Client: The target is TsaB from Buchnera aphidicola, a subunit of the tRNA threonylcarbamoyltransferase complex: MFKKILAIDTSMDGCSVSLLKNNFITNKFKLCKKKHTEIILPMIEKILNTCCIKINELNAIACSKGPGNFTGIRLAICIAQAMALQKKIPLIGVSTFASMAEQAWRKYATKKVLIAFDAKKKGIYWAEYVRNNNGIWEGENTEICLKTEHVNTKINKLSGSWTTVGNGWKKINFKNTKKINLISTEIVLPHAKDIITFTNLLLKKNNSLIFENIVPIY

The starting design is an 88-residue minibinder: NEIRDLIRRIAKVFRKIEDDDDDDDDDFEELRRLLIELIRAGKDRKRGKEARKEVKKFAKEVRKEFKDDEQAEKNIKFIERFFKIIFQ

Backbone model:
């Protein structure tokens, strides 16, 4: 189990940093829109100082790999890769949507999450995430960008209760049925703290050092 | 000096990447490659200290040459802090 993990998320309108030190998670979050470059590095420096941890003491680094803001995703990946390479520690890229599903679990104990992120001209970034009995989110292979009018077709193929996450739901008009019960949430931004829990579960199953070349998702 | 040359090349690529209008994956891949080269060049503590000194020197030059350029100041602040964190 990795005891000192730094997680970074600049994939959307938030700038978020989280640090695990032993069993305690410290978090910093700032709504920054287009100011990620001005905010992320001071936040990393501040959280390390607050927790009295030098960068050499980290055991692993995690970051969101997307989907999300192009510049923000690349920024976080570049920073995380540089730190991981300099300190020769594992690096894990986590889907933004997987971390948002974990946020829904943290807040509402839900295991089935439908994520819709507003992709503007491209339509809707969509994902269907299910939390397994080991606490791992499955659904990265369901991530797709689709036209808004096709979302209800996707929903109609599902059954049971699903929690909705993401800012794209404001564009989706779906009425619950006997087969399909959608439960709305306020969750629209990812937070780095929800990367750390997911990271530890993944690293627990793989004891190899990972200097991963993270492939970003736009 | 290898480190100084890498710092200049990083700064050039970073200027091209500044906003959403410059969304070229090739520029971000070049930035990533240059950062990896720089980290390898500053691998030991002596080379890391040299890298921090070179970025401070470069930052003074940029601030002199591009006085009152808000975007240049933002870029150099990012580069300075990046090096401070990476090459402690």
């Amino acid at each position: 189990m990795f005891k000192k993990i730094l997680a970074i998320d600049t994939s959307m309108d938030g700038c978020s940093v989280s640090l695990l030190k032993n069993n305690f998670i410290t978090n910093k979050f700032k709504l920054c829109k287009k100011k990620h470059t001005e905010i992320i590095l001071p936040m990393i420096e501040k959280i390390l100082n607050t927790c009295c941890i030098k960068i050499n003491e980290l055991n692993a680094i995690a970051c969101s790999k997307g989907p999300g803001n192009f510049t923000g995703i690349r920024l976080a990946i570049c920073i995380a890769q540089a730190m991981a390479l300099q300190k020769k520690i594992p690096l894990i890229g986590v889907s933004t949507f997987a971390s948002m599903a974990e946020q829904a679990w943290r807040k509402y104990a839900t295991k089935k999450v439908l994520i819709a992120f507003d992709a503007k001209k491209k339509g809707i970034y969509w994902a269907e995430y299910v939390r397994n009995n080991n606490g791992i989110w499955e659904g990265e292979n369901t991530e797709i960008c689709l036209k808004t009018e096709h979302v209800n077709t996707k929903i109609n193929k599902l059954s049971g209760s699903w929690t909705t996450v993401g800012n794209g739901w404001k564009k989706i008009n779906f009425k619950n049925t006997k087969k399909i019960n959608l439960i709305s949430t306020e969750i629209v931004l990812p937070h780095a703290k929800d990367i750390i829990t997911f990271t530890n579960l993944l690293l627990k199953k793989n004891n190899s050092l990972i200097f991963e070349n993270i492939v970003p998702i736009y | 000096n290898e480190i100084r040359d890498l710092i200049r090349r990083i700064a050039k690529v970073f200027r091209k990447i500044e906003d959403d209008d410059d969304d070229d994956d090739d520029d971000f891949e070049e930035l990533r490659r240059l950062l990896i080269e720089l980290i390898r060049a500053g691998k030991d503590r002596k080379r890391g200290k040299e890298a921090r000194k070179e970025v401070k020197k470069f930052a003074k030059e940029v601030r002199k040459e591009f006085k009152d350029d808000e975007q240049a100041e933002k870029n150099i602040k990012f580069i300075e802090r990046f090096f401070k964190i990476i090459f402690q």

What is the site like?

Consultant: It is largely helical. The target offers nonpolar L41, F70, L75, C78, A82, M83 and L85, along with charged E38, E45 and R74. The binder meets them mainly through helices 2 and 4. All structures and outcomes here come from modeling, not measurement. Each trial edits the template, the best design so far.

Client: What comes of D to N at position 23, D to F at 24, K to Q at 43 and R to W at 81?

Consultant: Predicted affinity is lower, so the template stands. The binder's F24 gains packing on target F70 and T71, but its N23 lets go of F70. Tryptophan at 81 still covers target L41 and P42 but cannot keep arginine's salt bridge to E45, a likely cost.

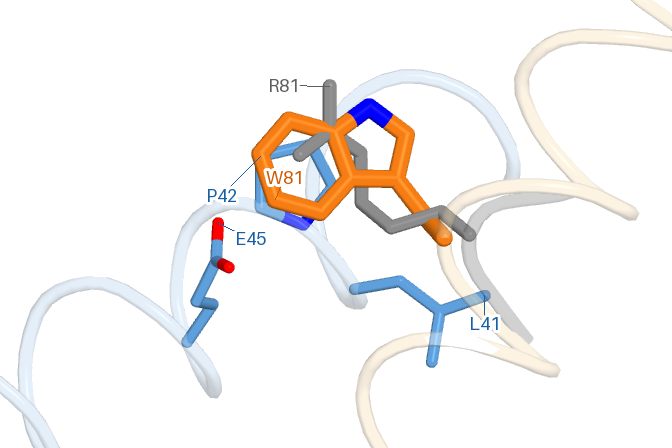
R to W at position 81 near target L41, P42 and E45, with the old side chain gray, the new orange and the target blue. Throughout, dashed lines are the polar contacts of just the one model drawn; the text counts only contacts that most of the models share.

Client: And D to E at position 20, F to H at 28 and 78, and K to E at 84?

Consultant: Computed binding goes down, and the pose shifts. The binder's H28 keeps its neighbors, but H78 leaves the target's T37, L41, L75 and I79 for P42, perhaps being too polar for that patch. Glutamate at 84 forfeits the salt bridge to the target's like-charged E45.

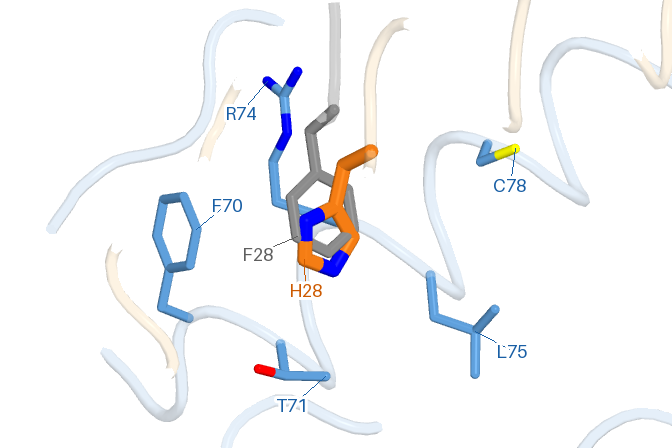
F to H at position 28, with target F70, T71, R74, L75 and C78.

Client: What about D to Y at position 20, I to V at 36, R to Y at 81 and I to F at 85?

Consultant: The calculation disfavors them. The binder's Y20 reaches target K34 and T71, and its F85 adds I44 and I55. However, tyrosine at 81 offers target E45 a hydrogen bond in place of a salt bridge, which may outweigh the added packing.

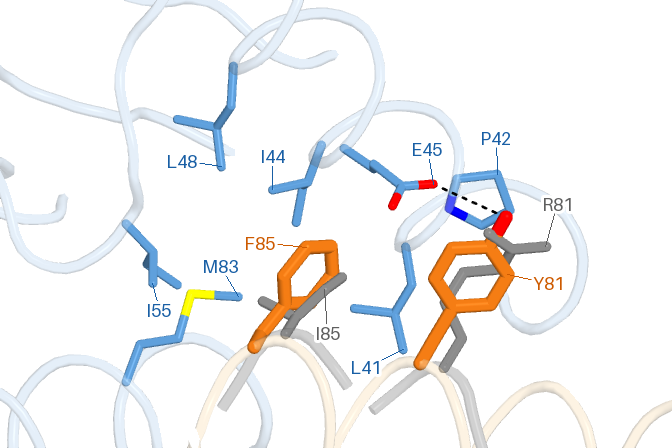
I to F at position 85 and R to Y at 81, near target L41, I44, E45 and I55.

Client: D to M at position 23 with F to S at 87?

Consultant: Predicted affinity is essentially unchanged, and the template stays. Methionine only grazes target F70, where aspartate rested, and serine gives up a marginal touch on target Q86. Neither old contact seems essential.

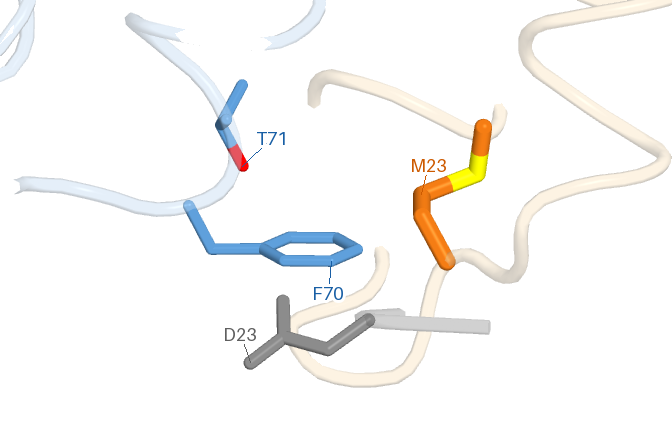
D to M at position 23, beside target F70 and T71.

Client: D to E at position 23 with I to M at 39?

Consultant: Predicted affinity increases, and this becomes the template. Glutamate keeps the contact with target F70, while methionine holds target L85 and Q86 but releases A82. The gain may lie elsewhere, as the binder's D25, L31 and R81 now pack against target Y218, C78 and E45, respectively. Neither edit can be credited alone.

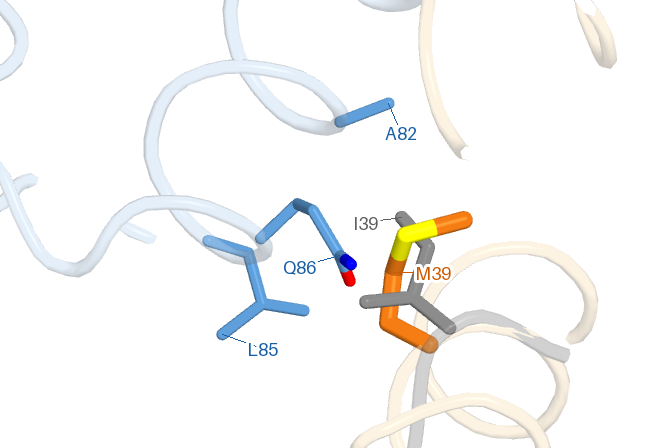
I to M at position 39, with target A82, L85 and Q86.

Client: How do K to R at position 84 and I to M at 86 fare?

Consultant: Computed binding holds about level, so neither is adopted. Arginine preserves lysine's salt bridge to target E45, and methionine trades target A82 for I55 while keeping M83 and Q86.

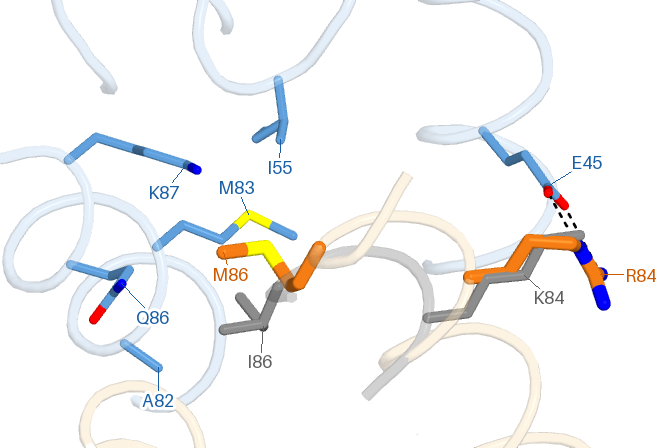
I to M at position 86 and K to R at 84, near target E45, I55, M83 and Q86.

Client: Take E to N at position 29, L to S at 31, I to L at 36 and F to M at 78.

Consultant: They are predicted to impair binding severely. Serine at 31 loses leucine's contact with target C78. Methionine at 78 retains only target T37, abandoning L41, L75 and I79. Losing nonpolar packing on both helices probably outweighs the new reach of binder L36 to target Q81.

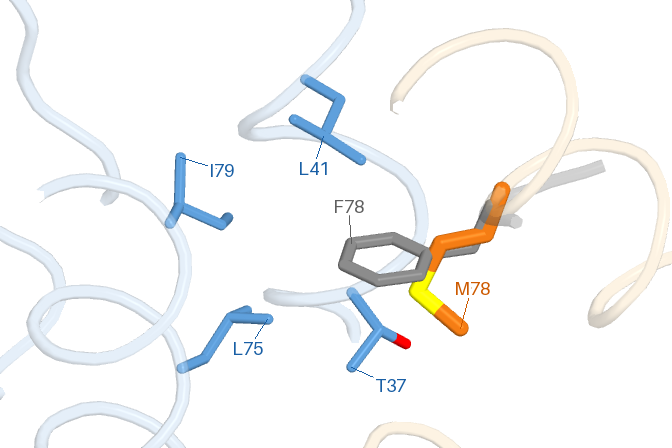
F to M at position 78, with target T37, L41, L75 and I79.

Client: And E to S at position 23, D to L at 24, F to Y at 28 and R to K at 32?

Consultant: Predicted affinity is far lower. In this template's model, binder F28 lies against target R74, I77, C78 and P216; tyrosine keeps only R74, perhaps because its hydroxyl fits poorly. The shorter lysine at 32 loses target N213. A backbone hydrogen bond to target R74 passes from position 24 to 23, which leaves F70.

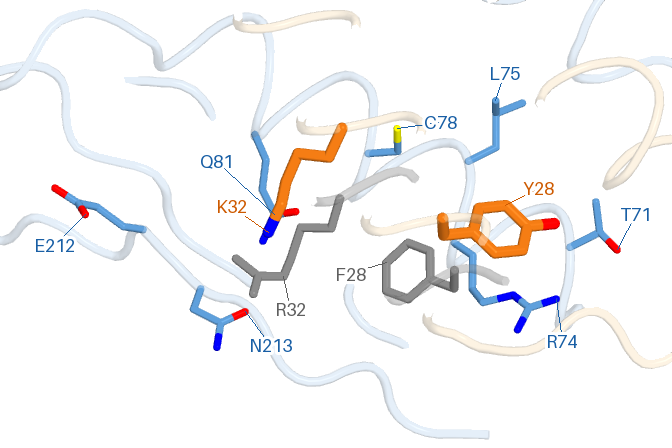
F to Y at position 28 and R to K at 32, near target R74, C78, Q81 and N213.

Client: What of R to L at position 32, K to L at 74, K to R at 84 and I to M at 86?

Consultant: The calculation favors this set, and all four enter the template. Leucine at 32 settles on target C78 and A82 as well as Q81, mostly nonpolar surface that should suit it. Leucine at 74 touches target E38 without the former salt bridge. The binder's R84 pairs with target E45, and its M86 adds a backbone hydrogen bond to target K87. Those last two edits made little difference earlier, which points to one or both leucines.

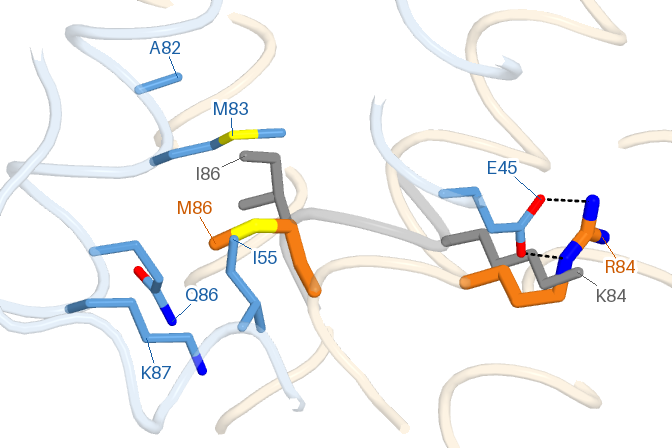
I to M at position 86 and K to R at 84, near target E45, M83, Q86 and K87.

Client: L to T at position 32, M to Y at 39, R to F at 81 and R to N at 84?

Consultant: Computed binding goes down sharply. Both salt bridges to target E45 vanish, with only a hydrogen bond from binder N84 in their place. Threonine at 32 just brushes the surface leucine covered, and tyrosine at 39 exchanges target A82 for K87. Lost charge pairing and looser packing may both matter.

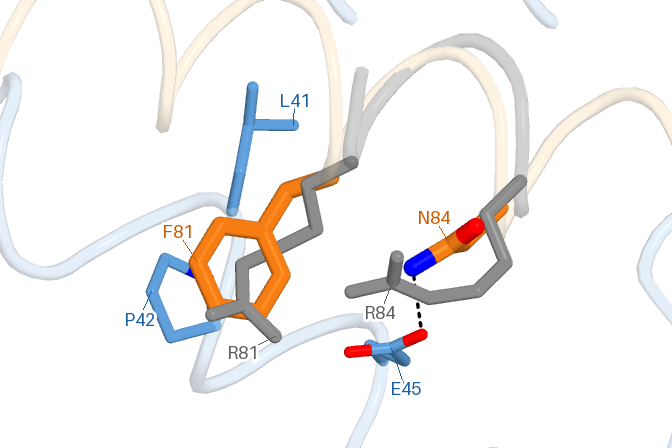
R to F at position 81 and R to N at 84, with target L41, P42 and E45.

Client: How about E to T at position 18, E to D at 23, L to Y at 35 and L to Q at 74?

Consultant: Predicted affinity decreases greatly. Glutamine at 74 still meets target E38, but position 18 loses its hydrogen bond to target T37, and 23 its contact with F70. Tyrosine at 35 loses target A82, possibly being too bulky for leucine's place.

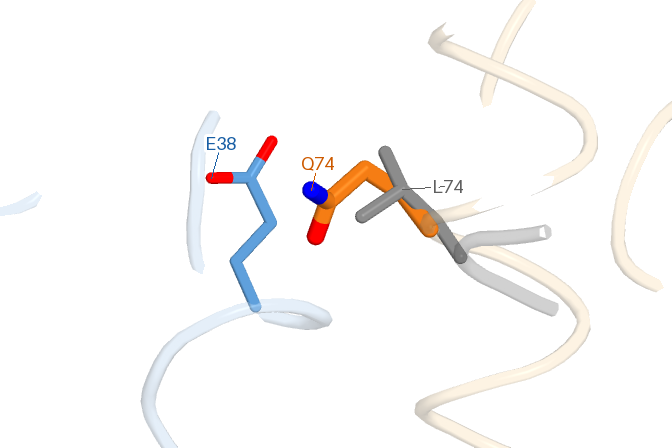
L to Q at position 74, beside target E38.

Client: I to M at position 17, E to K at 18, M to P at 39 and R to K at 81?

Consultant: These are strongly disfavored by the calculation. Lysine at 81 preserves the salt bridge to target E45, so the trouble probably lies elsewhere. Lysine at 18 drops the hydrogen bond to target T37, and proline at 39 loses target A82 and may distort helix 2.

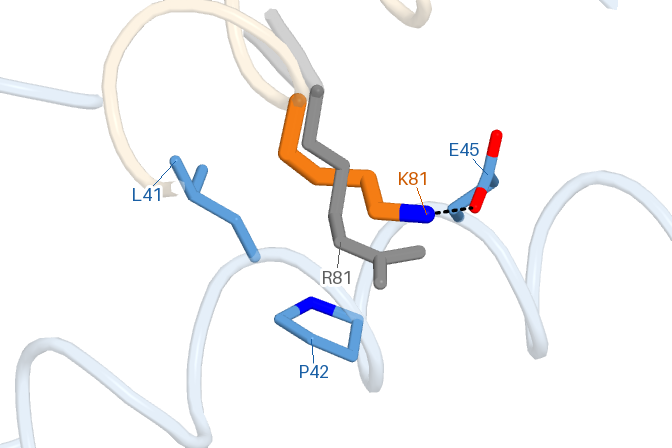
R to K at position 81, with target L41, P42 and E45.

Client: And E to D at position 18, D to E at 22, L to Y at 32 and R to N at 81?

Consultant: Predicted affinity is much lower. Aspartate at 18 keeps the charge but seems too short to reach target T37. Tyrosine at 32 loses target C78, and neutral asparagine at 81 no longer pairs with target E45.

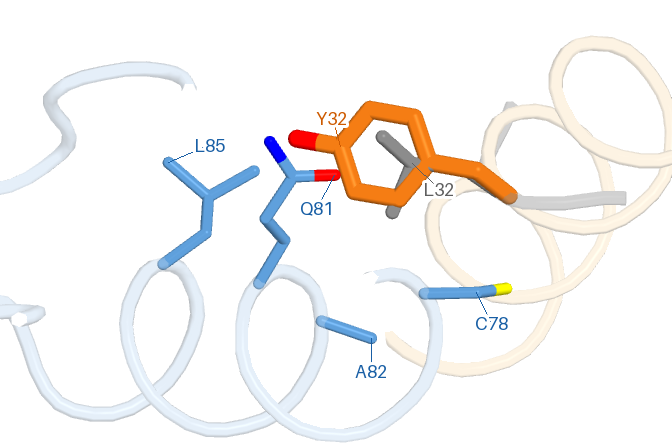
L to Y at position 32, with target C78, Q81, A82 and L85.

Client: What about E to M at position 18, F to E at 28, F to M at 78 and I to Y at 85?

Consultant: Computed binding goes down steeply, and the model cannot place the binder reliably, so the new contacts are unknown. The edits remove both rings that rested on target L75 and put a charge at 28, which plausibly undermines the nonpolar core.

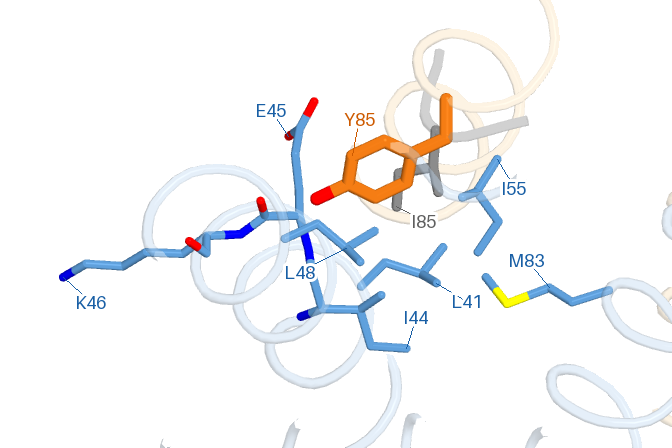
I to Y at position 85, laid onto the template's pose near target L41, E45 and I55.

Client: L to Y at position 32 with R to K at 84?

Consultant: This pair is predicted to impair binding. Lysine keeps the salt bridge to target E45, while tyrosine again holds target Q81 and A82 but loses C78. Since the reverse edit at 84 was part of a neutral trial, tyrosine is the likelier cause.

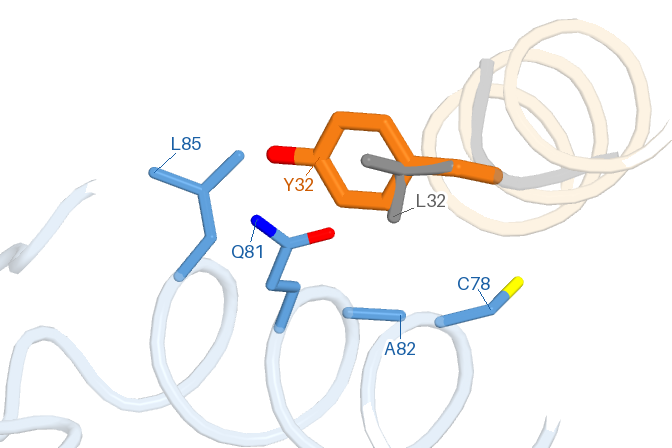
L to Y at position 32, beside target C78, Q81, A82 and L85.

Client: Which design comes out best?

Consultant: The template from trial 9, with a confidently modeled interface and far higher predicted affinity than the start. It carries E23, L32, M39, L74, R84 and M86: NEIRDLIRRIAKVFRKIEDDDDEDDDDFEELLRLLIELMRAGKDRKRGKEARKEVKKFAKEVRKEFKDDEQAELNIKFIERFFRIMFQ

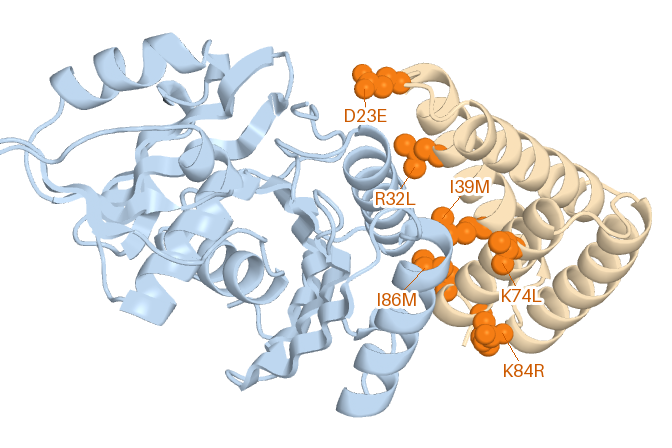
The final complex, target pale blue and binder pale orange, with side chains that differ from the start as orange spheres.

Client: So what does this target want from a binder?

Consultant: The predictions favor a nonpolar core with charged partners at its edges, though grouped edits leave each position's share uncertain. Binder phenylalanines at 28, 78 and 82 cover the target's F70, L41, L75, I79 and M83. Leucines at 31, 32 and 35 and methionine at 39 line target C78 and A82, while I85 and M86 extend the packing to target I55 and M83.

At the edges, the predictions favor positive side chains at 81 and 84 for target E45, acids at 25 and 29 for target R74, and glutamate at 18 for target T37. Position 74 can do without a salt bridge. They disfavor sets that put polar residues in the core, tyrosine at 28, 32 or 35, proline in helix 2, or uncharged side chains at 81.